Scientist: The target is a DUF493 domain-containing protein from Cytophagales: MAERENRYASFREKLEIEYTWPSAYTFKFIVPQGNEEKVRELFPESEVLEKKSSKGNYTSLTARVMAESSDAIIEVYVRAQHIEGLIAL

The starting design is a 70-residue minibinder: SPGPLETKVRRMRELAAEVKREGRSILAKLESGELTPDEAQEAFDDLIFEGYSERAQIEIDYERDMRALQ

Backbone model:
């Protein structure tokens, strides 16, 4: 329980130092081919730009959002962690 | 001849060296002004992205080679 919250504590501190809310924030995720829709579902109201790797086995997905808080950003990363093979840049 | 594990380790090492060389090239272009900070960030993101793609292929090849020994 507390260990998951502590996992993001340092990241939350950096976000609060760097940003004043609301602010534009860019997510860039890499997923295996076939998992793109799961990433698009994280951003139902935003354009998601997609690019396939040279070998076609991975897709890079970029979403720029207007984030209302550090917690809103962290929630996206928490949800993203359930996507198999996802890497956050 | 090297076995599948030795081949995987060699390919991972070679990939890491290539990524490092390309990363230094991007940094040099940023420092010279050939790339803006945003362009350099995009180039770094693409480098990392392609690196993960190649790592995944190396693992697939390793698993195939291991099956071929059975």
């Amino acid at each position: 329980m507390a260990e998951r919250e502590n996992r993001y504590a340092s990241f939350r501190e950096k976000l609060e130092i760097e940003y004043t809310w609301p602010s534009a924030y860019t997510f860039k995720f890499i997923v295996p081919q076939g998992n793109e829709e799961k990433v698009r579902e994280l951003f139902p109201e935003s354009e998601v730009l997609e690019k396939k790797s040279s070998k076609g086995n991975y897709t890079s997905l970029t979403a720029r959002v207007m984030a209302e808080s550090s917690d809103a950003i962290i929630e996206v990363y928490v949800r993203a962690q359930h996507i198999e093979g996802l890497i956050a840049l | 001849s090297p076995g599948p594990l030795e081949t995987k380790v060699r390919r991972m090492r070679e990939l890491a060296a290539e990524v490092k060389r390309e990363g230094r090239s991007i940094l040099a272009k940023l420092e010279s002004g050939e790339l803006t900070p945003d362009e350099a960030q995009e180039a770094f993101d693409d480098l990392i992205f392609e690196g993960y793609s190649e790592r995944a292929q190396i693992e697939i090849d390793y698993e195939r080679d291991m099956r071929a020994l059975q």

How does it sit?

Colleague: Its second helix lies against the target's strands and adjoining loops. Binder F49 rests on target I30, K51, K52, S53, Y58, T59 and S60. The binder's acidic residues pair with target K28, K51 and K55, while its E50 and S53 hydrogen-bond to the loop spanning target S53 to N57. All structures and binding effects here are computed predictions, with no laboratory measurement behind them.

Scientist: Take this design as the template, our best so far. Its D45 touches target L89 and forms a salt bridge with K28, F49 covers the strands, and Q57 leans on target K55. Does D45Q+F49L+Q57Y reduce predicted affinity?

Colleague: Yes, it does, and no reliable pose emerges. A charge is lost and two side chains change size, so the cause can't be singled out.

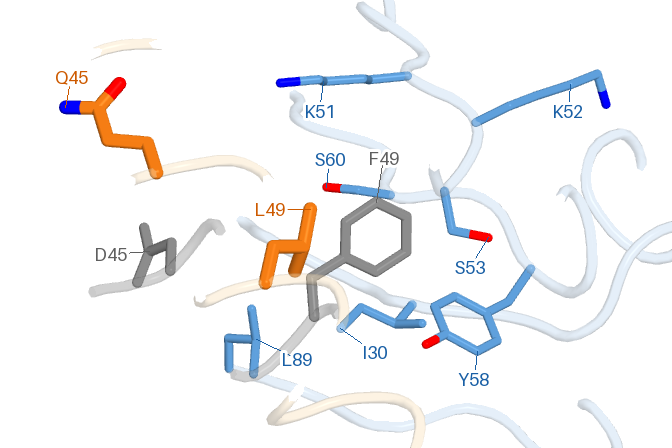
Binder F49L and D45Q near target I30, K51, Y58 and L89, with old side chains gray, new ones orange and target residues blue. Each close-up shows one of several predicted models, with close polar atoms joined by dashes; the text counts only contacts that most of the models share.

Scientist: Binder Q41 has no lasting target contact, and Y52 touches target I87. Tell me whether Q41R+Y52V gains or loses predicted affinity.

Colleague: It gains, and becomes the template. R41 makes no steady contact either, while V52 meets both target Y58 and I87. A compact nonpolar group may fit better there, though neither mutation appears alone.

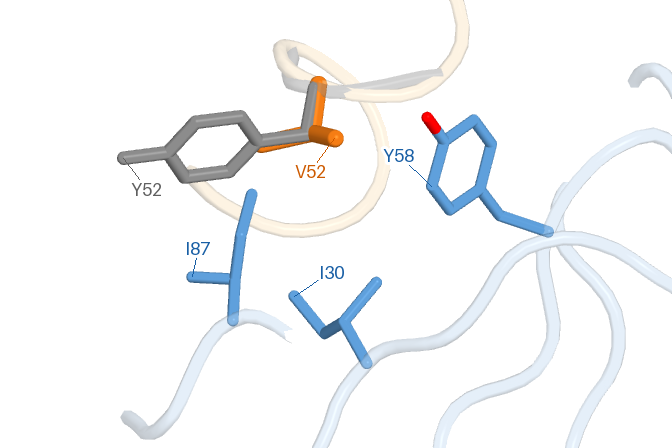
Binder Y52V with target I30, Y58 and I87.

Scientist: Binder F49 lies on the strands, and binder S53 hydrogen-bonds to target S53 and N57 and touches Y58. Where does F49D+S53M land relative to the template?

Colleague: Far below it in predicted binding, with no dependable pose. Burying a charge against target I30 and losing the serine hydroxyl could both be costly.

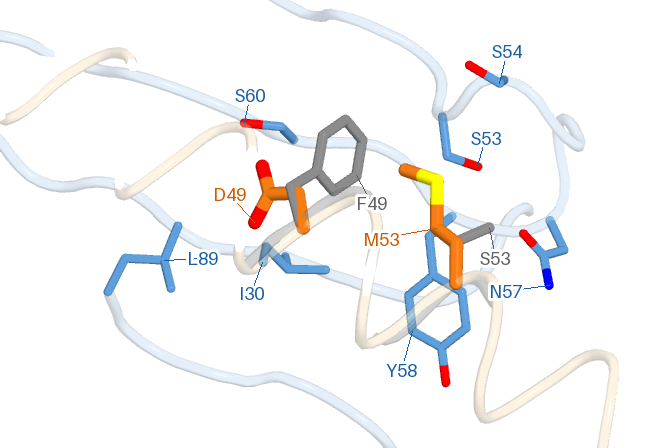
Binder F49D and S53M with target I30, S53, N57 and Y58.

Scientist: Binder Q57 rests against target K55. Is it correct that Q57E is predicted to outperform the template?

Colleague: Incorrect; it underperforms. E57 still touches target K55 and adds a hydrogen bond to target N57, but forms no salt bridge. These contacts don't explain the decline.

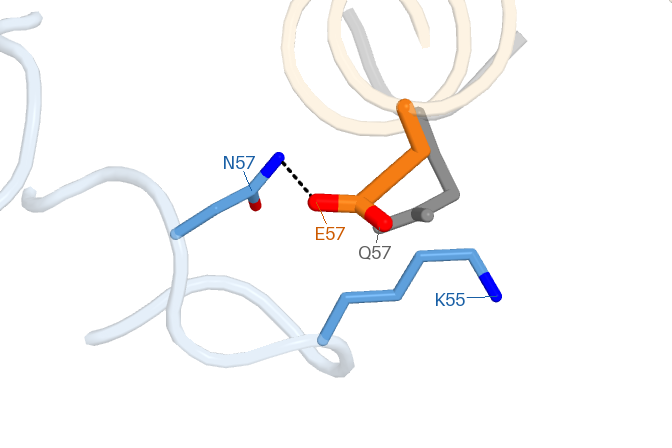
Binder Q57E with target K55 and N57.

Scientist: Binder D45 pairs with target K28 and touches L89. Does D45G weaken or strengthen modelled binding?

Colleague: It weakens it greatly, leaving the placement uncertain. Glycine gives up both contacts and tends to destabilize helices, and this template apparently can't compensate.

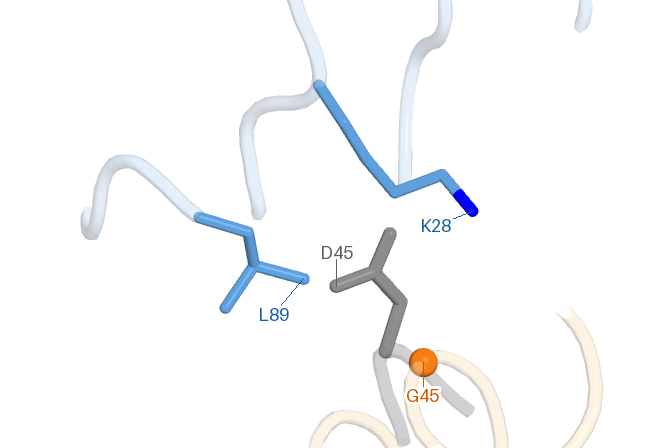
Binder D45G with target K28 and L89.

Scientist: Binder I48 touches target L89, while E50 lies against target S53 and hydrogen-bonds to the side chain and backbone of S54. Does I48L+E50Q reduce predicted affinity?

Colleague: Yes, and the binder docks differently. L48 meets target F11, Y77 and L89, while Q50 has no steady partner. An amide may hold the loop less well than a carboxylate, though the leucine could also drive the shift.

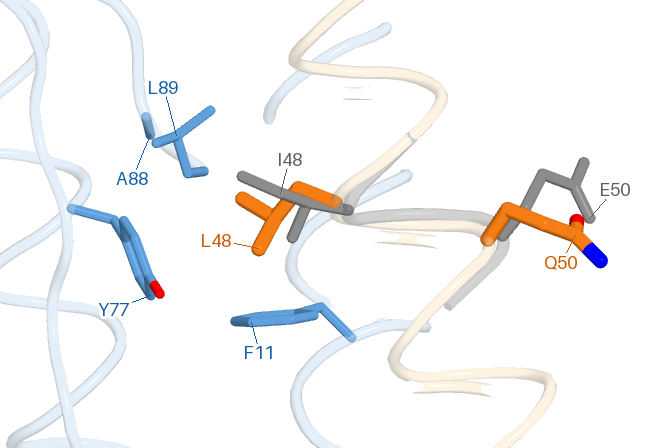
Binder I48L and E50Q with target F11, Y77, A88 and L89.

Scientist: Binder I48 touches target L89, F49 the strands, and binder S53 the loop. Tell me whether I48K+F49M+S53A gains or loses predicted affinity.

Colleague: It loses heavily, and no trustworthy pose remains. Plausible causes include a charge at a nonpolar contact, a floppier central side chain and a missing hydroxyl.

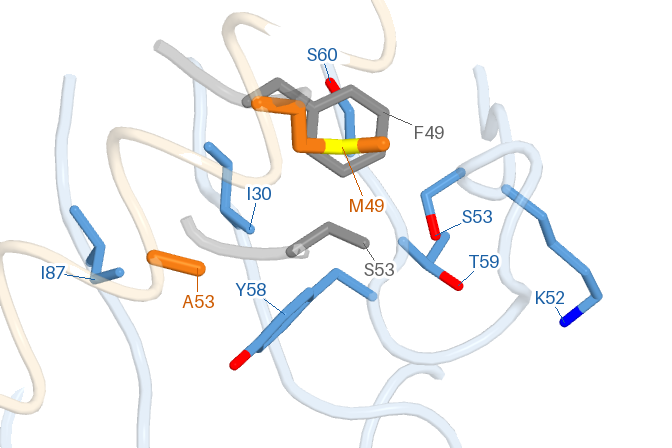
Binder F49M and S53A with target I30, S53, Y58 and S60.

Scientist: Besides F49 on the strands, the binder has E54 paired with target K55, and R55 with no stable target contact. Where does F49Y+E54Y+R55K land?

Colleague: Far below the template in the predictions, without a convincing pose. The added hydroxyl at 49 may be hard to accommodate, and tyrosine at 54 cannot make the salt bridge.

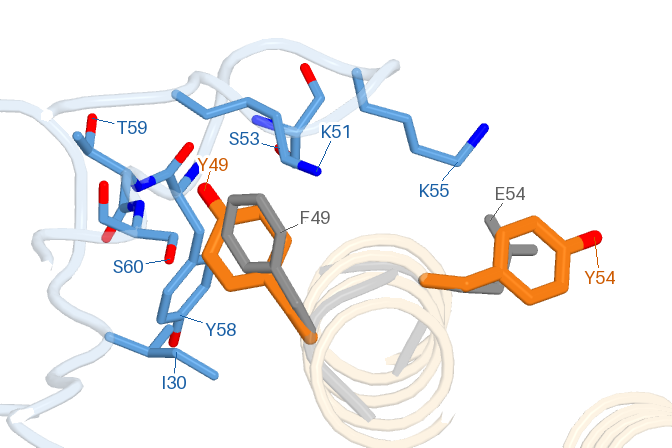
Binder F49Y and E54Y with target I30, K51, K55 and Y58.

Scientist: Binder S53 hydrogen-bonds to target S53 and N57. Is S53A alone predicted to outperform the template?

Colleague: No, it underperforms. Alanine keeps the backbone hydrogen bond to target N57 and the contact with Y58, but loses both side-chain hydrogen bonds. That suggests the hydroxyl contributes.

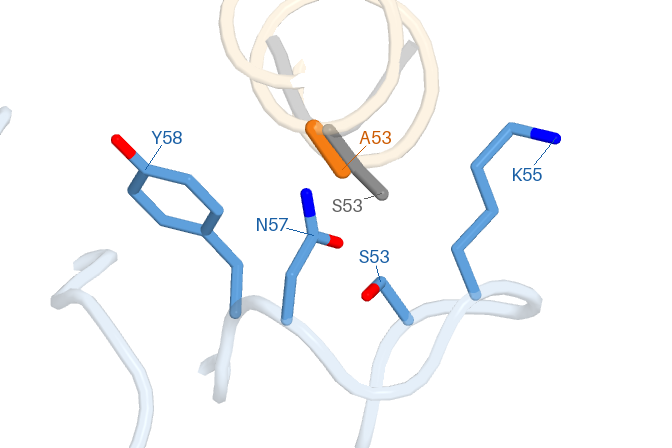
Binder S53A with target S53, K55, N57 and Y58.

Scientist: At that same loop-binding serine, does S53R weaken or strengthen modelled binding?

Colleague: It weakens it sharply, and the pose is unresolved. Arginine is probably too long for this spot, and brings positive charge near target K55.

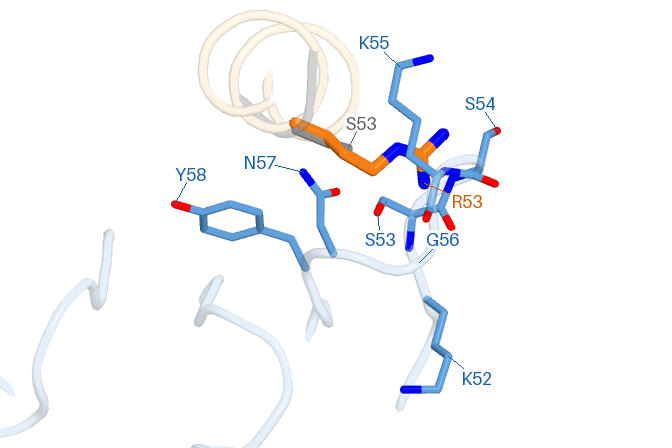
Binder S53R with target S53, K55, N57 and Y58.

Scientist: Binder D45 pairs with target K28, and F49 covers I30 and nearby target residues. Does D45E+F49Q reduce predicted affinity?

Colleague: Yes, greatly, with no credible pose. Glutamate preserves the charge, so I suspect the polar glutamine at 49, although the longer reach at 45 could matter too.

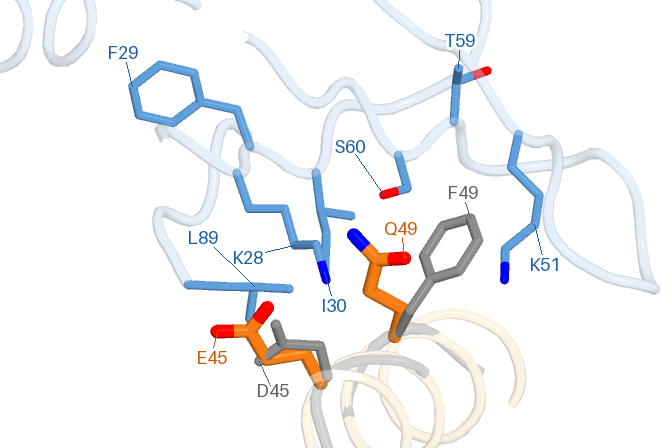
Binder F49Q and D45E with target K28, I30, K51 and L89.

Scientist: Take those two residues, with the same contacts, plus binder E59, which has no steady target partner. Tell me whether D45G+F49L+E59T gains or loses predicted affinity.

Colleague: It gains, and is carried forward as the template. G45 only grazes target I30 and L89, and L49 keeps all of phenylalanine's partners except K52. Binder E42 now pairs with target K51 and I48 reaches target I30, while binder S53 leaves target Y58. T59 stays out of contact.

Since D45G alone fares so poorly, context matters. Smaller side chains at both 45 and 49 may let the helix settle differently, but E59T could also contribute.

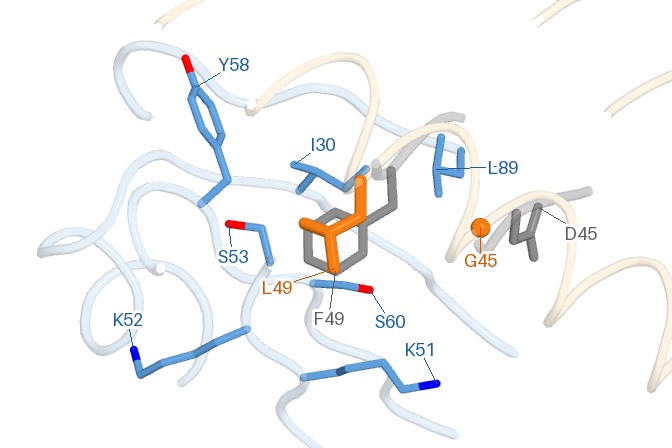
Binder F49L and D45G with target I30, K51, Y58 and L89.

Scientist: Binder E42 now pairs with target K51, L49 covers the strands, and Q57 touches target K55. Where does E42D+L49Q+Q57N land?

Colleague: Far below the template in predicted binding, and in another pose. D42 and N57 of the binder have no steady contacts, and Q49 just brushes target S10. Shorter reach and a polar centre may both undermine the original fit.

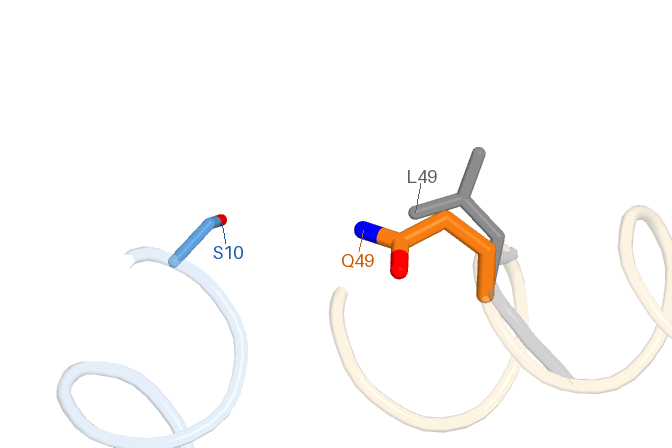
Binder L49Q with target S10.

Scientist: Binder I60 has no persistent target contact. Is I60V predicted to outperform the template?

Colleague: It is, so it becomes the template. Valine has no steady target contact either, so the interface offers no explanation.

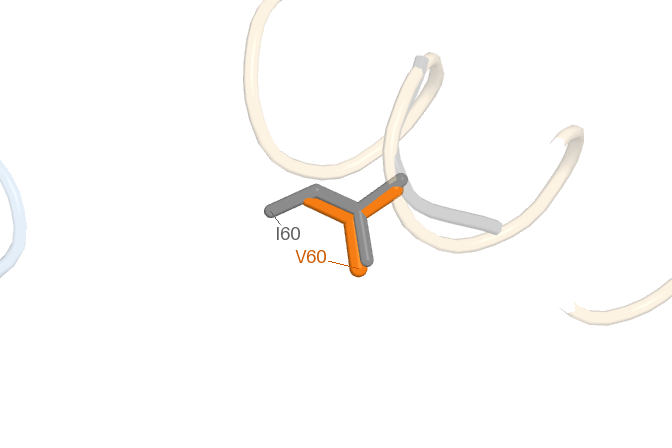
Binder I60V, with no target residue near enough to draw.

Scientist: Binder S53 bonds to target S53 and N57, and Q57 rests on target K55. Does S53E+Q57E weaken or strengthen modelled binding?

Colleague: It weakens it markedly. E53 still hydrogen-bonds to both partners and touches target K55 and Y58, and E57 pairs with K55. However, binder E54 loses its own bridge to that lysine, and V52 loses target I87. The clustered glutamates may compete for one lysine and disturb the neighbouring packing.

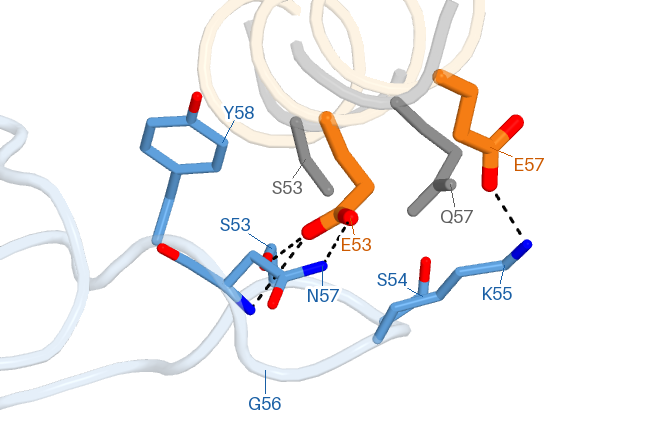
Binder S53E and Q57E with target S53, K55, N57 and Y58.

Scientist: Binder E50 holds target S54 through two hydrogen bonds. Does E50T reduce predicted affinity?

Colleague: Yes, severely, and no firm pose is found. Threonine is uncharged and probably too short to replace those bonds.

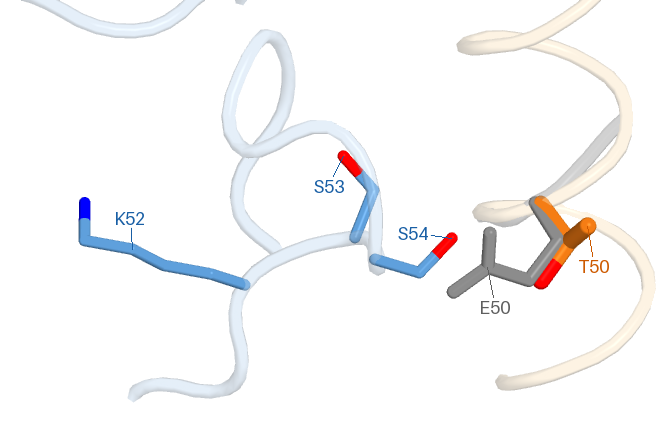
Binder E50T with target K52, S53 and S54.

Scientist: Binder I48 touches target I30 and L89, L49 the strands, and E50 the loop. Tell me whether I48M+L49F+E50S gains or loses predicted affinity.

Colleague: It loses a great deal, and the binder relocates. M48 meets target F11, Y77, A88 and L89, F49 meets target R7 and F11, and S50 has no lasting partner. This resembles the shift with I48L+E50Q, so losing the glutamate may release the loop, although both variants also alter 48.

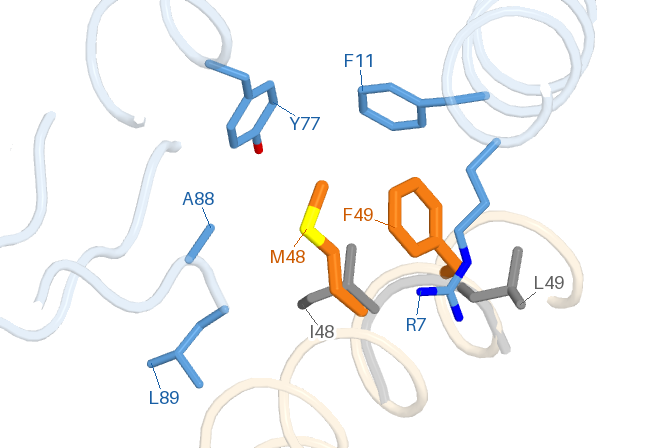
Binder L49F and I48M with target R7, F11, Y77 and L89.

Scientist: Binder E42 pairs with target K51, and Q57 leans on target K55. Where does E42M+Q57R land?

Colleague: Far below the template in the predictions, with no reliable placement. One mutation removes a salt bridge and the other puts positive charge beside a lysine; either could be responsible.

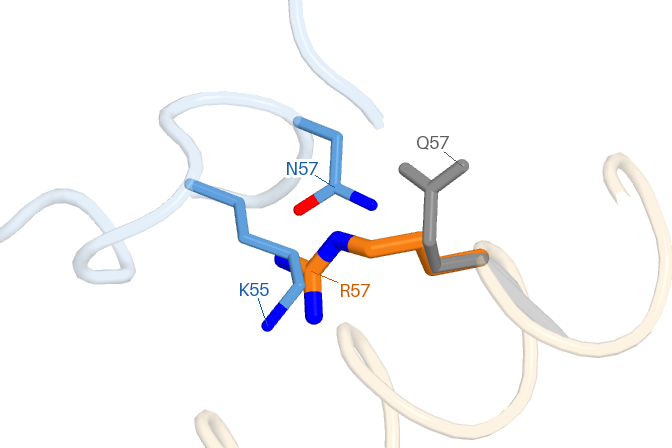
Binder Q57R with target K55 and N57.

Scientist: Which design comes out best overall?

Colleague: The one carrying Q41R+D45G+F49L+Y52V+E59T+I60V. It has a confidently modelled interface and is predicted to bind far better than the start: SPGPLETKVRRMRELAAEVKREGRSILAKLESGELTPDEAREAFGDLILEGVSERAQITVDYERDMRALQ

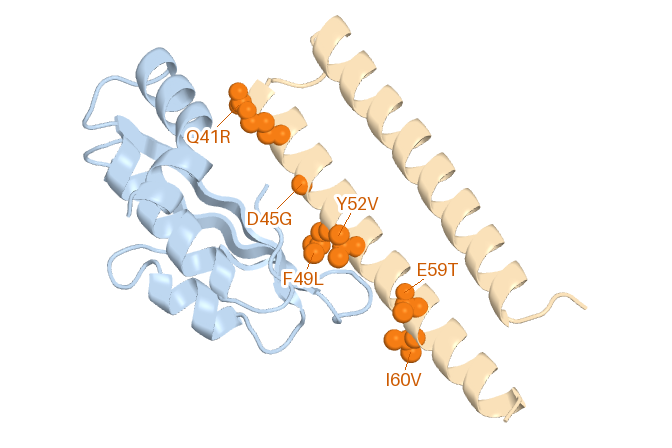
The final complex, with the target pale blue, the binder pale orange and side chains that differ from the start as orange spheres.

Scientist: What does this target want from a binder?

Colleague: The predictions favor a helix with a nonpolar centre: L49 over target I30 and the neighbouring strands, I48 against target I30 and L89, V52 against target Y58 and I87, and A56 against target Y58. Around it, they favor acidic E42 and D46 facing target K51, and E54 facing target K55. For the target's loop, they favor glutamate at binder position 50, a small hydrogen-bonding serine at 53 and neutral glutamine at 57.

They argue against polar or charged groups at 49, shortening 50, enlarging 53 and adding charge at 57, though several of these changes appear only in combinations. Glycine at 45 is favored only together with L49 and T59, and should not be copied on its own.